# Fitting a nanobody to a Gemella UPF0122 protein

How does one binder cover an oily helical surface and also satisfy the charged groups and exposed backbone beside it? Nonpolar side chains favor burial, while polar groups need new partners when they give up water. That is the problem posed by our target, the UPF0122 protein HMPREF1983_00499 from Gemella.

Here is the target: MEIEKIIQITQLYDFYSELLSEKQKQYLNDYFFYDLSLTEISENYSISKQAVSNNIKRTVAELEQFEEKLNLIKLNNERLFLLNEIKKITDNRDILDYIYQLEKLEN

And here is the starting nanobody: QLQLVESGGGLVQAGGSLRLSCTASGSALNMGWFRQGPGKEREFVAHITSVNGETYYADSVKGRFTISRDNAKNTLYLQMNSLKSEDTAVYYCAAIQRSGGRFRIVWGKGTRVTVSS

Modelled complex:
């Protein structure tokens, strides 16, 4: 599996996983993060390989749709970029303190 | 938070070898090496999967570089053989950290490799 896909799924999961069911999270984690095959997942949960595959495909599509509609990743990246630009143009300690506080809100 | 510390960089002549190490402060999933050459964007070098240990390489390094992992030491390695001047870059370790049901990409600070002709 290409690392770029794993990185993409990692970011989507980080922002949106609370909107997924426990089953969706389990299959997606097993497949993308723990290297289980569709066959291994199907055996672990006693369901068909096709049902696992369909669930993972829908889950990825849902995650992509959440970002398409909500833009949380895009907005986070833009906000962090602007905060970093402000840090470059000021030595004001009060301003820098507010920037650090804003950065912490995203944890 | 997971910390990644690279070591093993240095100056080496073309045709030479180096071994890079990346020590993780705790358990990490999917680990890999990236590099950034002068005036270039960061690019993929090699990757090893979390459990099965499958390895993947950029075309530019296949047959010359070998990625491996020592789970007991939480350490990722990159053996670099037959080095070329175009391998000159800062090499970064990356890993996926699982924390409290979340997954995040963690990057090391990098180690510099300079290949002289």
């Amino acid at each position: 599996m290409e690392i770029e896909k794993i990185i993409q799924i990692t970011q989507l999961y980080d922002f949106y996983s609370e909107l997924l069911s426990e089953k969706q999270k389990q299959y997606l984690n097993d497949y993308f993060f723990y290297d289980l095959s569709l066959t291994e997942i199907s055996e672990n949960y006693s369901i068909s390989k096709q049902a696992v595959s369909n669930n993972i495909k829908r889950t990825v599509a849902e995650l992509e749709q959440f970002e398409e509609k909500l833009n949380l990743i895009k907005l986070n990246n833009e906000r962090l970029f602007l905060l970093n630009e402000i840090k470059k143009i000021t030595d004001n300690r009060d301003i820098l303190d507010y920037i650090y506080q804003l950065e912490k809100l995203e944890n | 938070q997971l910390q990644l510390v690279e070591s093993g960089g240095g100056l080496v002549q073309a045709g030479g070898s180096l071994r890079l190490s990346c020590t993780a402060s705790g358990s990490a999933l999917n680990m890999g090496w990236f590099r950034q050459g002068p005036g270039k964007e960061r690019e993929f070098v090699a990757h090893i999967t979390s459990v099965n240990g499958e390895t993947y390489y950029a075309d530019s390094v296949k047959g010359r570089f070998t990625i491996s992992r020592d789970n007991a030491k939480n350490t990722l390695y990159l053996q670099m053989n037959s080095l070329k001047s175009e391998d000159t870059a800062v090499y970064y370790c990356a890993a996926i950290q699982r924390s409290g049901g979340r997954f995040r990409i963690v990057w090391g600070k990098g180690t510099r490799v300079t290949v002289s002709s």

Every structure here is predicted, and every effect comes from comparing computed interface scores, with nothing measured. Each round makes one substitution in the template, our best design so far. Numbering runs sequentially along each chain and follows no antibody scheme.

## Round 1: p.Ile96Leu

We begin in CDR3, the nanobody's third binding loop, where Ile96 rests against target Phe33, and substitute leucine. The predicted loss is large, so the template stays. No reliable binding pose emerges. Leucine has the same atoms with a shifted branch, which suggests that shape matters in these particular surroundings.

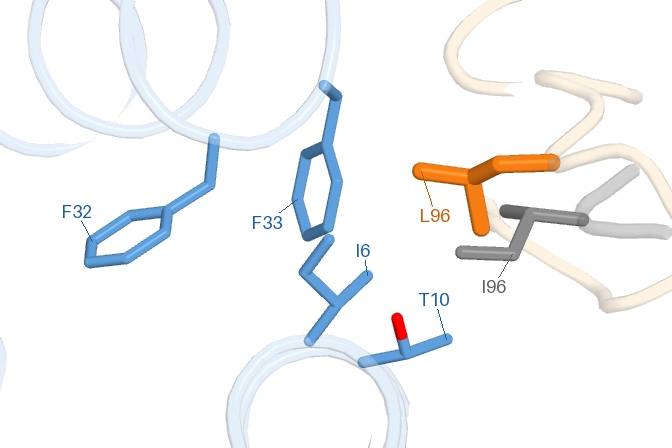
Here p.Ile96Leu appears with the old side chain in gray, the new one in orange, and target Ile6, Thr10, Phe32 and Phe33 in blue. These views use one predicted model apiece and draw its polar contacts as dashes; the text counts only contacts that most of the models share.

## Round 2: p.Arg98Leu

Further along CDR3, Arg98 hydrogen-bonds to target Tyr34, and we put leucine in its place. This is expected to hurt, and we keep arginine. The complex cannot be modelled with confidence, but a leucine side chain cannot hydrogen-bond, which plausibly accounts for the loss.

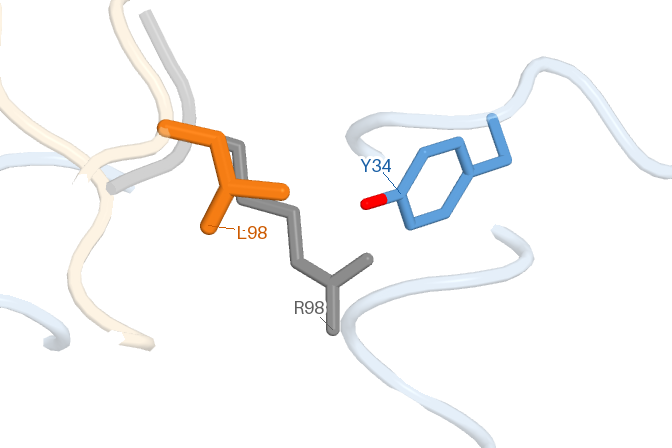
The substitution p.Arg98Leu is shown beside target Tyr34.

## Round 3: p.Ile105Phe

Near the end of CDR3, Ile105 lies against target Ile7 and Thr10. With phenylalanine there, the design is superior by the score and becomes the template. The ring touches the same partners, and binder Thr49 now meets target Asp35. A broader side chain probably covers this helical face more fully.

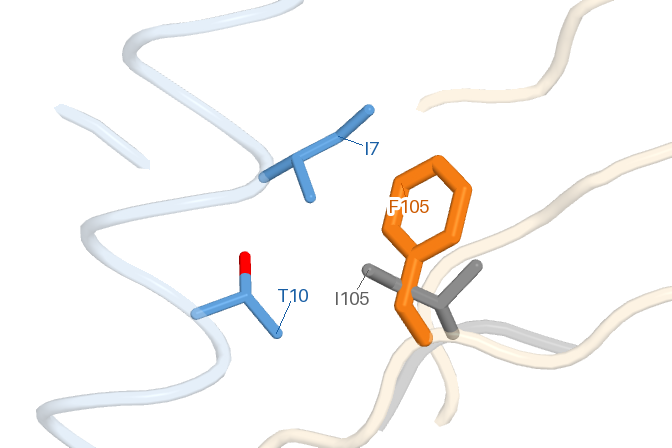
Target Ile7 and Thr10 accompany p.Ile105Phe.

## Round 4: p.Arg104Tyr

Next door, binder Arg104 forms a salt bridge with target Asp14. We try tyrosine, and the result is far inferior by the score, so arginine remains. There is no trustworthy pose to inspect. The likely problem is that a neutral phenol cannot replace a positive charge facing a carboxylate.

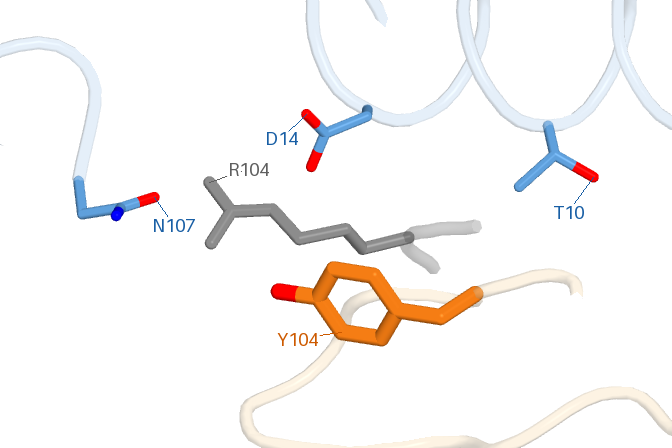
We see p.Arg104Tyr with target Thr10, Asp14 and Asn107.

## Round 5: p.His47Tyr

Binder His47, on the strand leading into CDR2, contacts target Ile3. Changing it to tyrosine brings a predicted loss, and histidine stays. Tyrosine reaches target Ile6 as well as Ile3, but hydrogen bonds disappear between binder Ser50 and the target Phe33 backbone, and between the binder Asn52 backbone and target Asp35. The larger ring may gain its contact by displacing the neighboring loop.

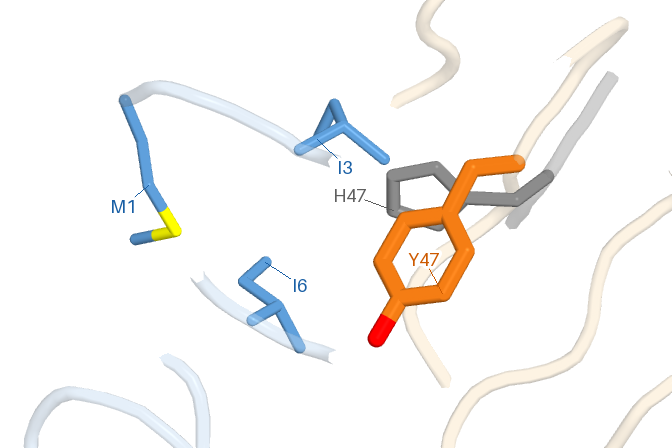
Target Met1, Ile3 and Ile6 are drawn around p.His47Tyr.

## Round 6: p.Phe103Gly

In CDR3, Phe103 nestles among target Tyr13, Asn29, Phe33 and Tyr34. Substituting glycine is expected to hurt badly, and the template is unchanged. The prediction no longer settles on a convincing complex. Removing the ring presumably empties a largely aromatic pocket, and glycine may also loosen the loop.

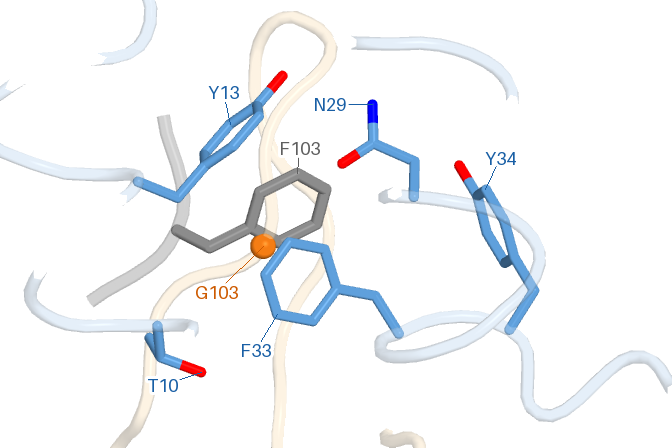
This view places p.Phe103Gly among target Tyr13, Asn29, Phe33 and Tyr34.

## Round 7: p.Asn52Lys

In CDR2, Asn52 lies against target Asp35, with hydrogen bonds involving the backbone of each residue. Lysine here gives a predicted gain, and we carry it forward. The Asp35 contacts survive, and a salt bridge to target Glu40 appears. The benefit probably comes from how lysine's particular length and shape deliver a charge to this acidic patch.

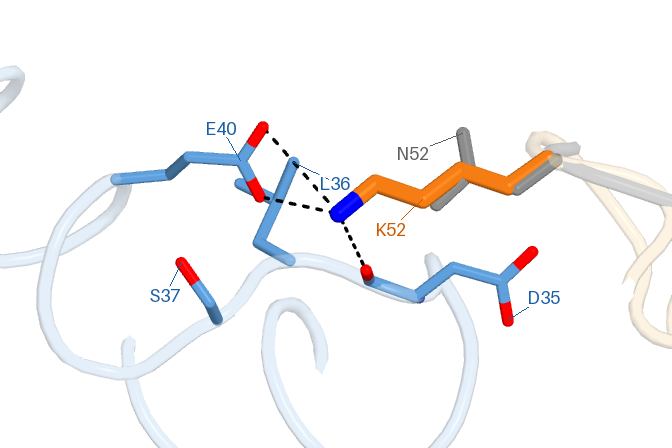
We see p.Asn52Lys beside target Asp35, Leu36, Ser37 and Glu40.

## Round 8: p.Lys52Thr

Now binder Lys52, which engages target Asp35 and Glu40, becomes threonine. The variant is inferior by the score, so we retain lysine. Threonine still touches and hydrogen-bonds to Asp35, but the salt bridge is gone. A short, neutral side chain apparently serves only the nearer part of the patch.

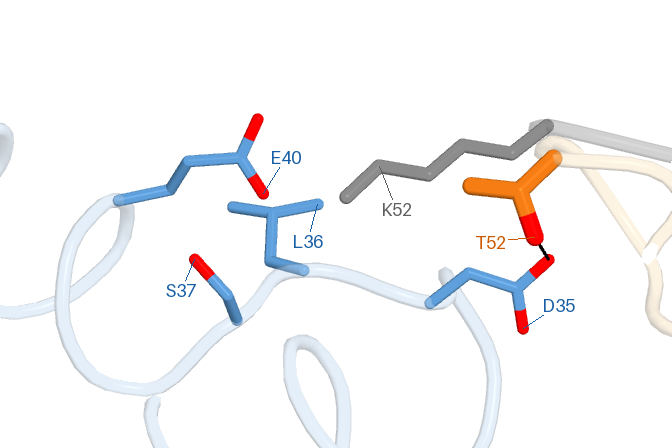
Target Asp35, Leu36, Ser37 and Glu40 frame p.Lys52Thr.

## Round 9: p.Gly53Arg

The next CDR2 residue, Gly53, only grazes target Asp35. Replacing it with arginine leaves the score about level, and the template stands. Arginine makes no firmer contact than glycine, suggesting that a positive charge adds little merely by being near an acidic region.

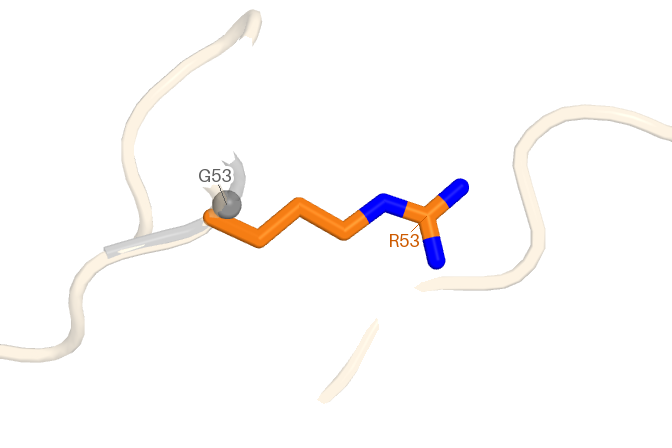
The substitution p.Gly53Arg appears with no target residue near enough to draw.

## Round 10: p.Gly53Ala

At the same binder position, on the fringe of target Asp35, we try alanine. The predicted effect is neutral, and glycine stays. Contact remains marginal, so this position seems to tolerate small and large side chains because neither engages the target.

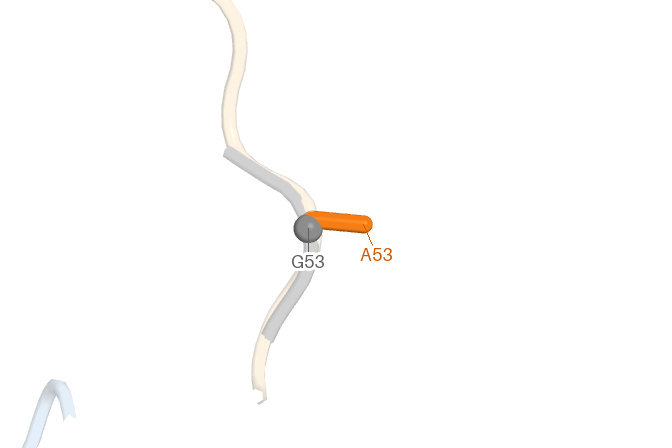
This close-up shows p.Gly53Ala, with the target out of drawing range.

## Round 11: p.Gly101Arg

Back in CDR3, Gly101 lightly brushes target Tyr13. Arginine in its place is expected neither to help nor to hurt, and we do not adopt it. It forms a salt bridge with target Glu22 but also approaches the positive target Lys25. Attraction and repulsion may roughly cancel.

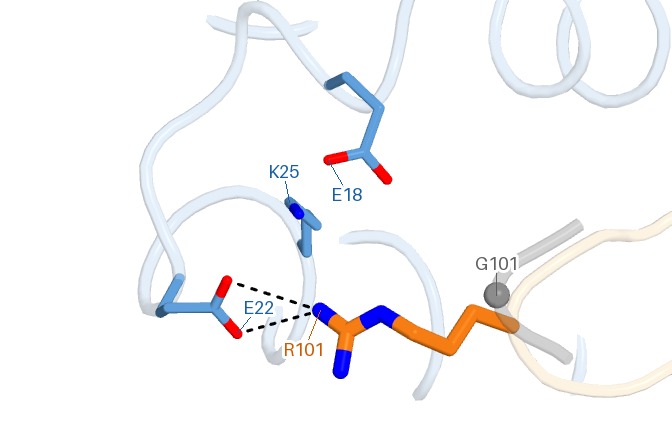
Target Glu18, Glu22 and Lys25 are shown with p.Gly101Arg.

## Round 12: p.Lys52Gly

We return to binder Lys52, with its links to target Asp35 and Glu40, and substitute glycine. The predicted loss is large, and lysine is retained. No dependable pose is found. Beyond removing the charge and packing, glycine may make the backbone too mobile to hold its hydrogen bonds to Asp35.

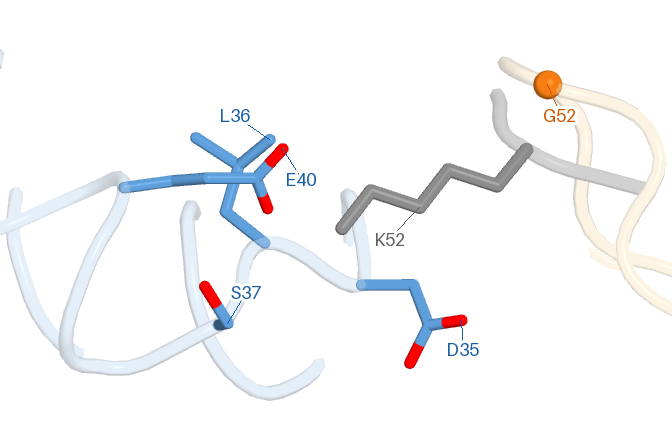
Here p.Lys52Gly is drawn with target Asp35, Leu36, Ser37 and Glu40.

## Round 13: p.Lys52Arg

What about exchanging binder Lys52 for arginine, opposite the same target Asp35 and Glu40? This is inferior by the score, and the template keeps lysine. Arginine makes the same kinds of contact, including the salt bridge, so the contacts do not explain the result. Positive charge alone seems insufficient.

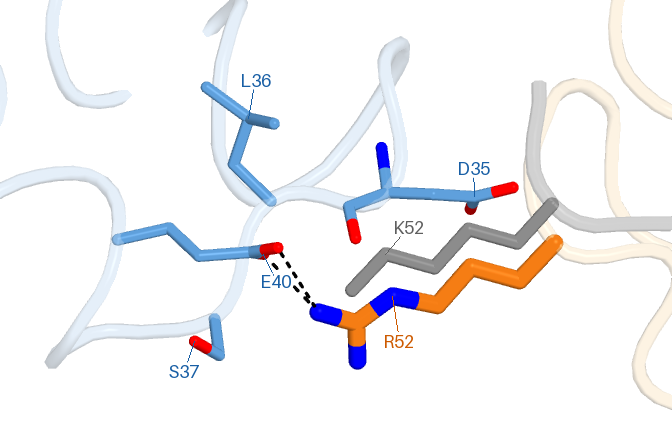
Target Asp35, Leu36, Ser37 and Glu40 appear alongside p.Lys52Arg.

## Round 14: p.Asn30His

In the template's CDR1, Asn30 makes only glancing contact with target Ile6, Phe32, Phe33 and Asp35. Histidine here is expected to help, and it joins the template. Its ring presses against Ile6 and Phe33 and hydrogen-bonds to the Phe32 backbone. That combination apparently outweighs losses at target Asp35, namely a backbone hydrogen bond from binder Ser50 and packing by binder Val51.

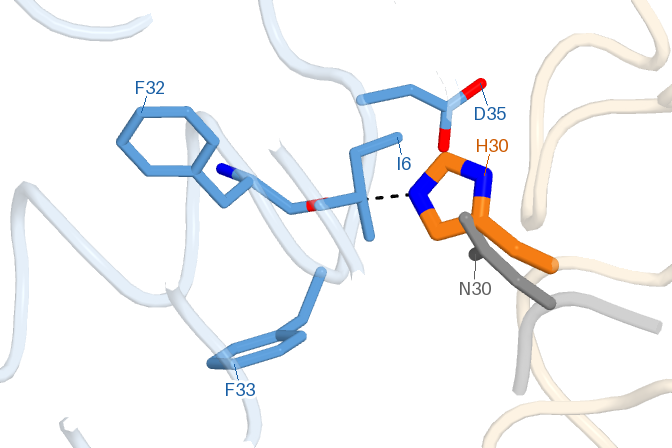
We see p.Asn30His among target Ile6, Phe32, Phe33 and Asp35.

## Round 15: p.Ile96Leu

Binder Ile96 still rests on target Phe33, and we try leucine in the current template. This time it gives a predicted gain and is carried forward. Leu96 contacts target Thr10 as well as Phe33. Elsewhere, binder Phe34, Phe44 and Phe105 pick up contacts with target Ile7, Glu4 and Ile6, respectively.

Since round 1, the binder has acquired Phe105, Lys52 and His30. They may seat it so that leucine's shape now fits, although we cannot assign the reversal to any one of them.

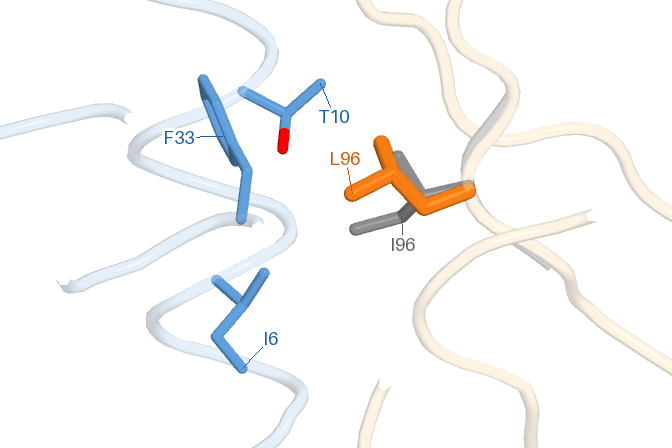
The substitution p.Ile96Leu is shown with target Ile6, Thr10 and Phe33.

## Round 16: p.Tyr56Ile

Binder Tyr56, on the strand leaving CDR2, hydrogen-bonds to the target Met1 backbone in the starting design but now scarcely reaches that residue. Isoleucine scores about the same, and tyrosine stays. The new side chain has no consistent target partner, and there is probably little to lose at this edge.

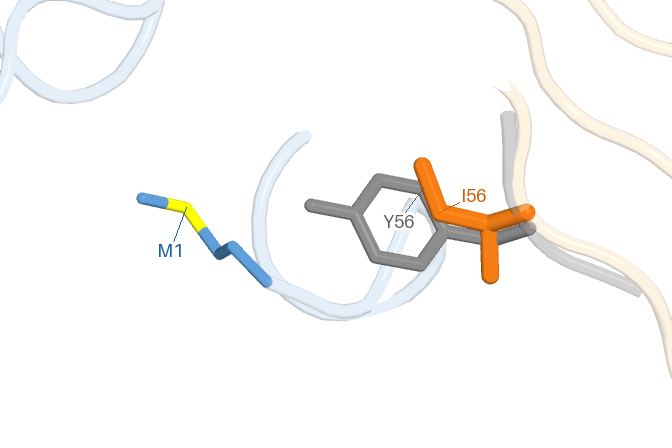
Target Met1 is drawn beside p.Tyr56Ile.

## Round 17: p.Lys52Leu

Leucine now replaces binder Lys52, the partner of target Asp35 and Glu40. This is expected to hurt, so the template holds. Of the position's contacts, only its backbone hydrogen bond to Asp35 persists. Binder Arg104 gains packing against target Asp14, while binder Phe44 loses target Glu4. A hydrocarbon side chain seems poorly matched to the acidic patch.

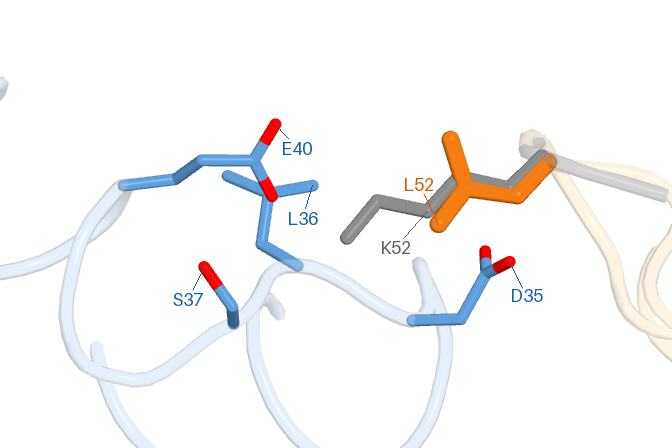
This view shows p.Lys52Leu with target Asp35, Leu36, Ser37 and Glu40.

## Round 18: p.Phe105Trp

Binder Phe105 now covers target Ile3, Ile6, Ile7 and Thr10. With tryptophan, the score is essentially unchanged, and we keep phenylalanine. The indole covers the same residues and hydrogen-bonds to Thr10, but binder Leu96 loses its contact with that threonine. The changes may offset each other.

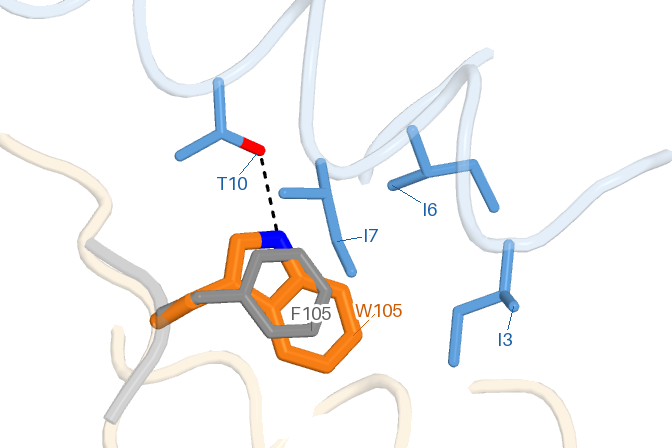
Target Ile3, Ile6, Ile7 and Thr10 surround p.Phe105Trp.

## What this target asks of a binder

The best design of the series carries p.Asn30His/p.Asn52Lys/p.Ile96Leu/p.Ile105Phe. It is far superior to the start by the score, and its interface is predicted with confidence.

Here is its sequence: QLQLVESGGGLVQAGGSLRLSCTASGSALHMGWFRQGPGKEREFVAHITSVKGETYYADSVKGRFTISRDNAKNTLYLQMNSLKSEDTAVYYCAALQRSGGRFRFVWGKGTRVTVSS

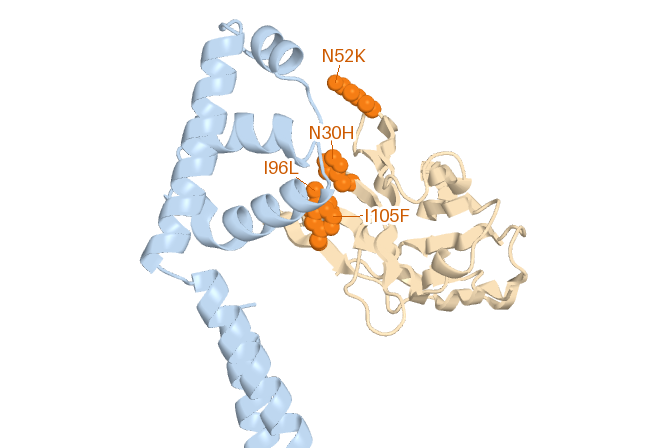
The whole final complex shows the target in pale blue and the binder in pale orange, with side chains that differ from the start as orange spheres.

On the nonpolar surface, the predictions favor well-fitted rings. Binder Phe103 occupies the pocket lined by target Tyr13, Asn29, Phe33 and Tyr34, while phenylalanine or tryptophan at binder position 105 covers the target's first helix. Binder His30 combines ring packing with a hydrogen bond to the target backbone. Leucine is favored at binder position 96, but only in the later template, with the other substitutions present.

Around that core, the predictions favor specific polar partners: binder Arg104 for target Asp14, binder Arg98 for target Tyr34, and a CDR2 backbone positioned against target Asp35. At binder position 52, lysine reaching target Glu40 is preferred to every alternative tried, including arginine.

They disfavor glycine at binder positions 52 and 103, the neutral replacements tried for those charged residues, and tyrosine at position 47. The substitutions tried at binder positions 53, 56 and 101 offer no clear benefit. Above all, the predictions favor judging a new contact together with whatever it displaces.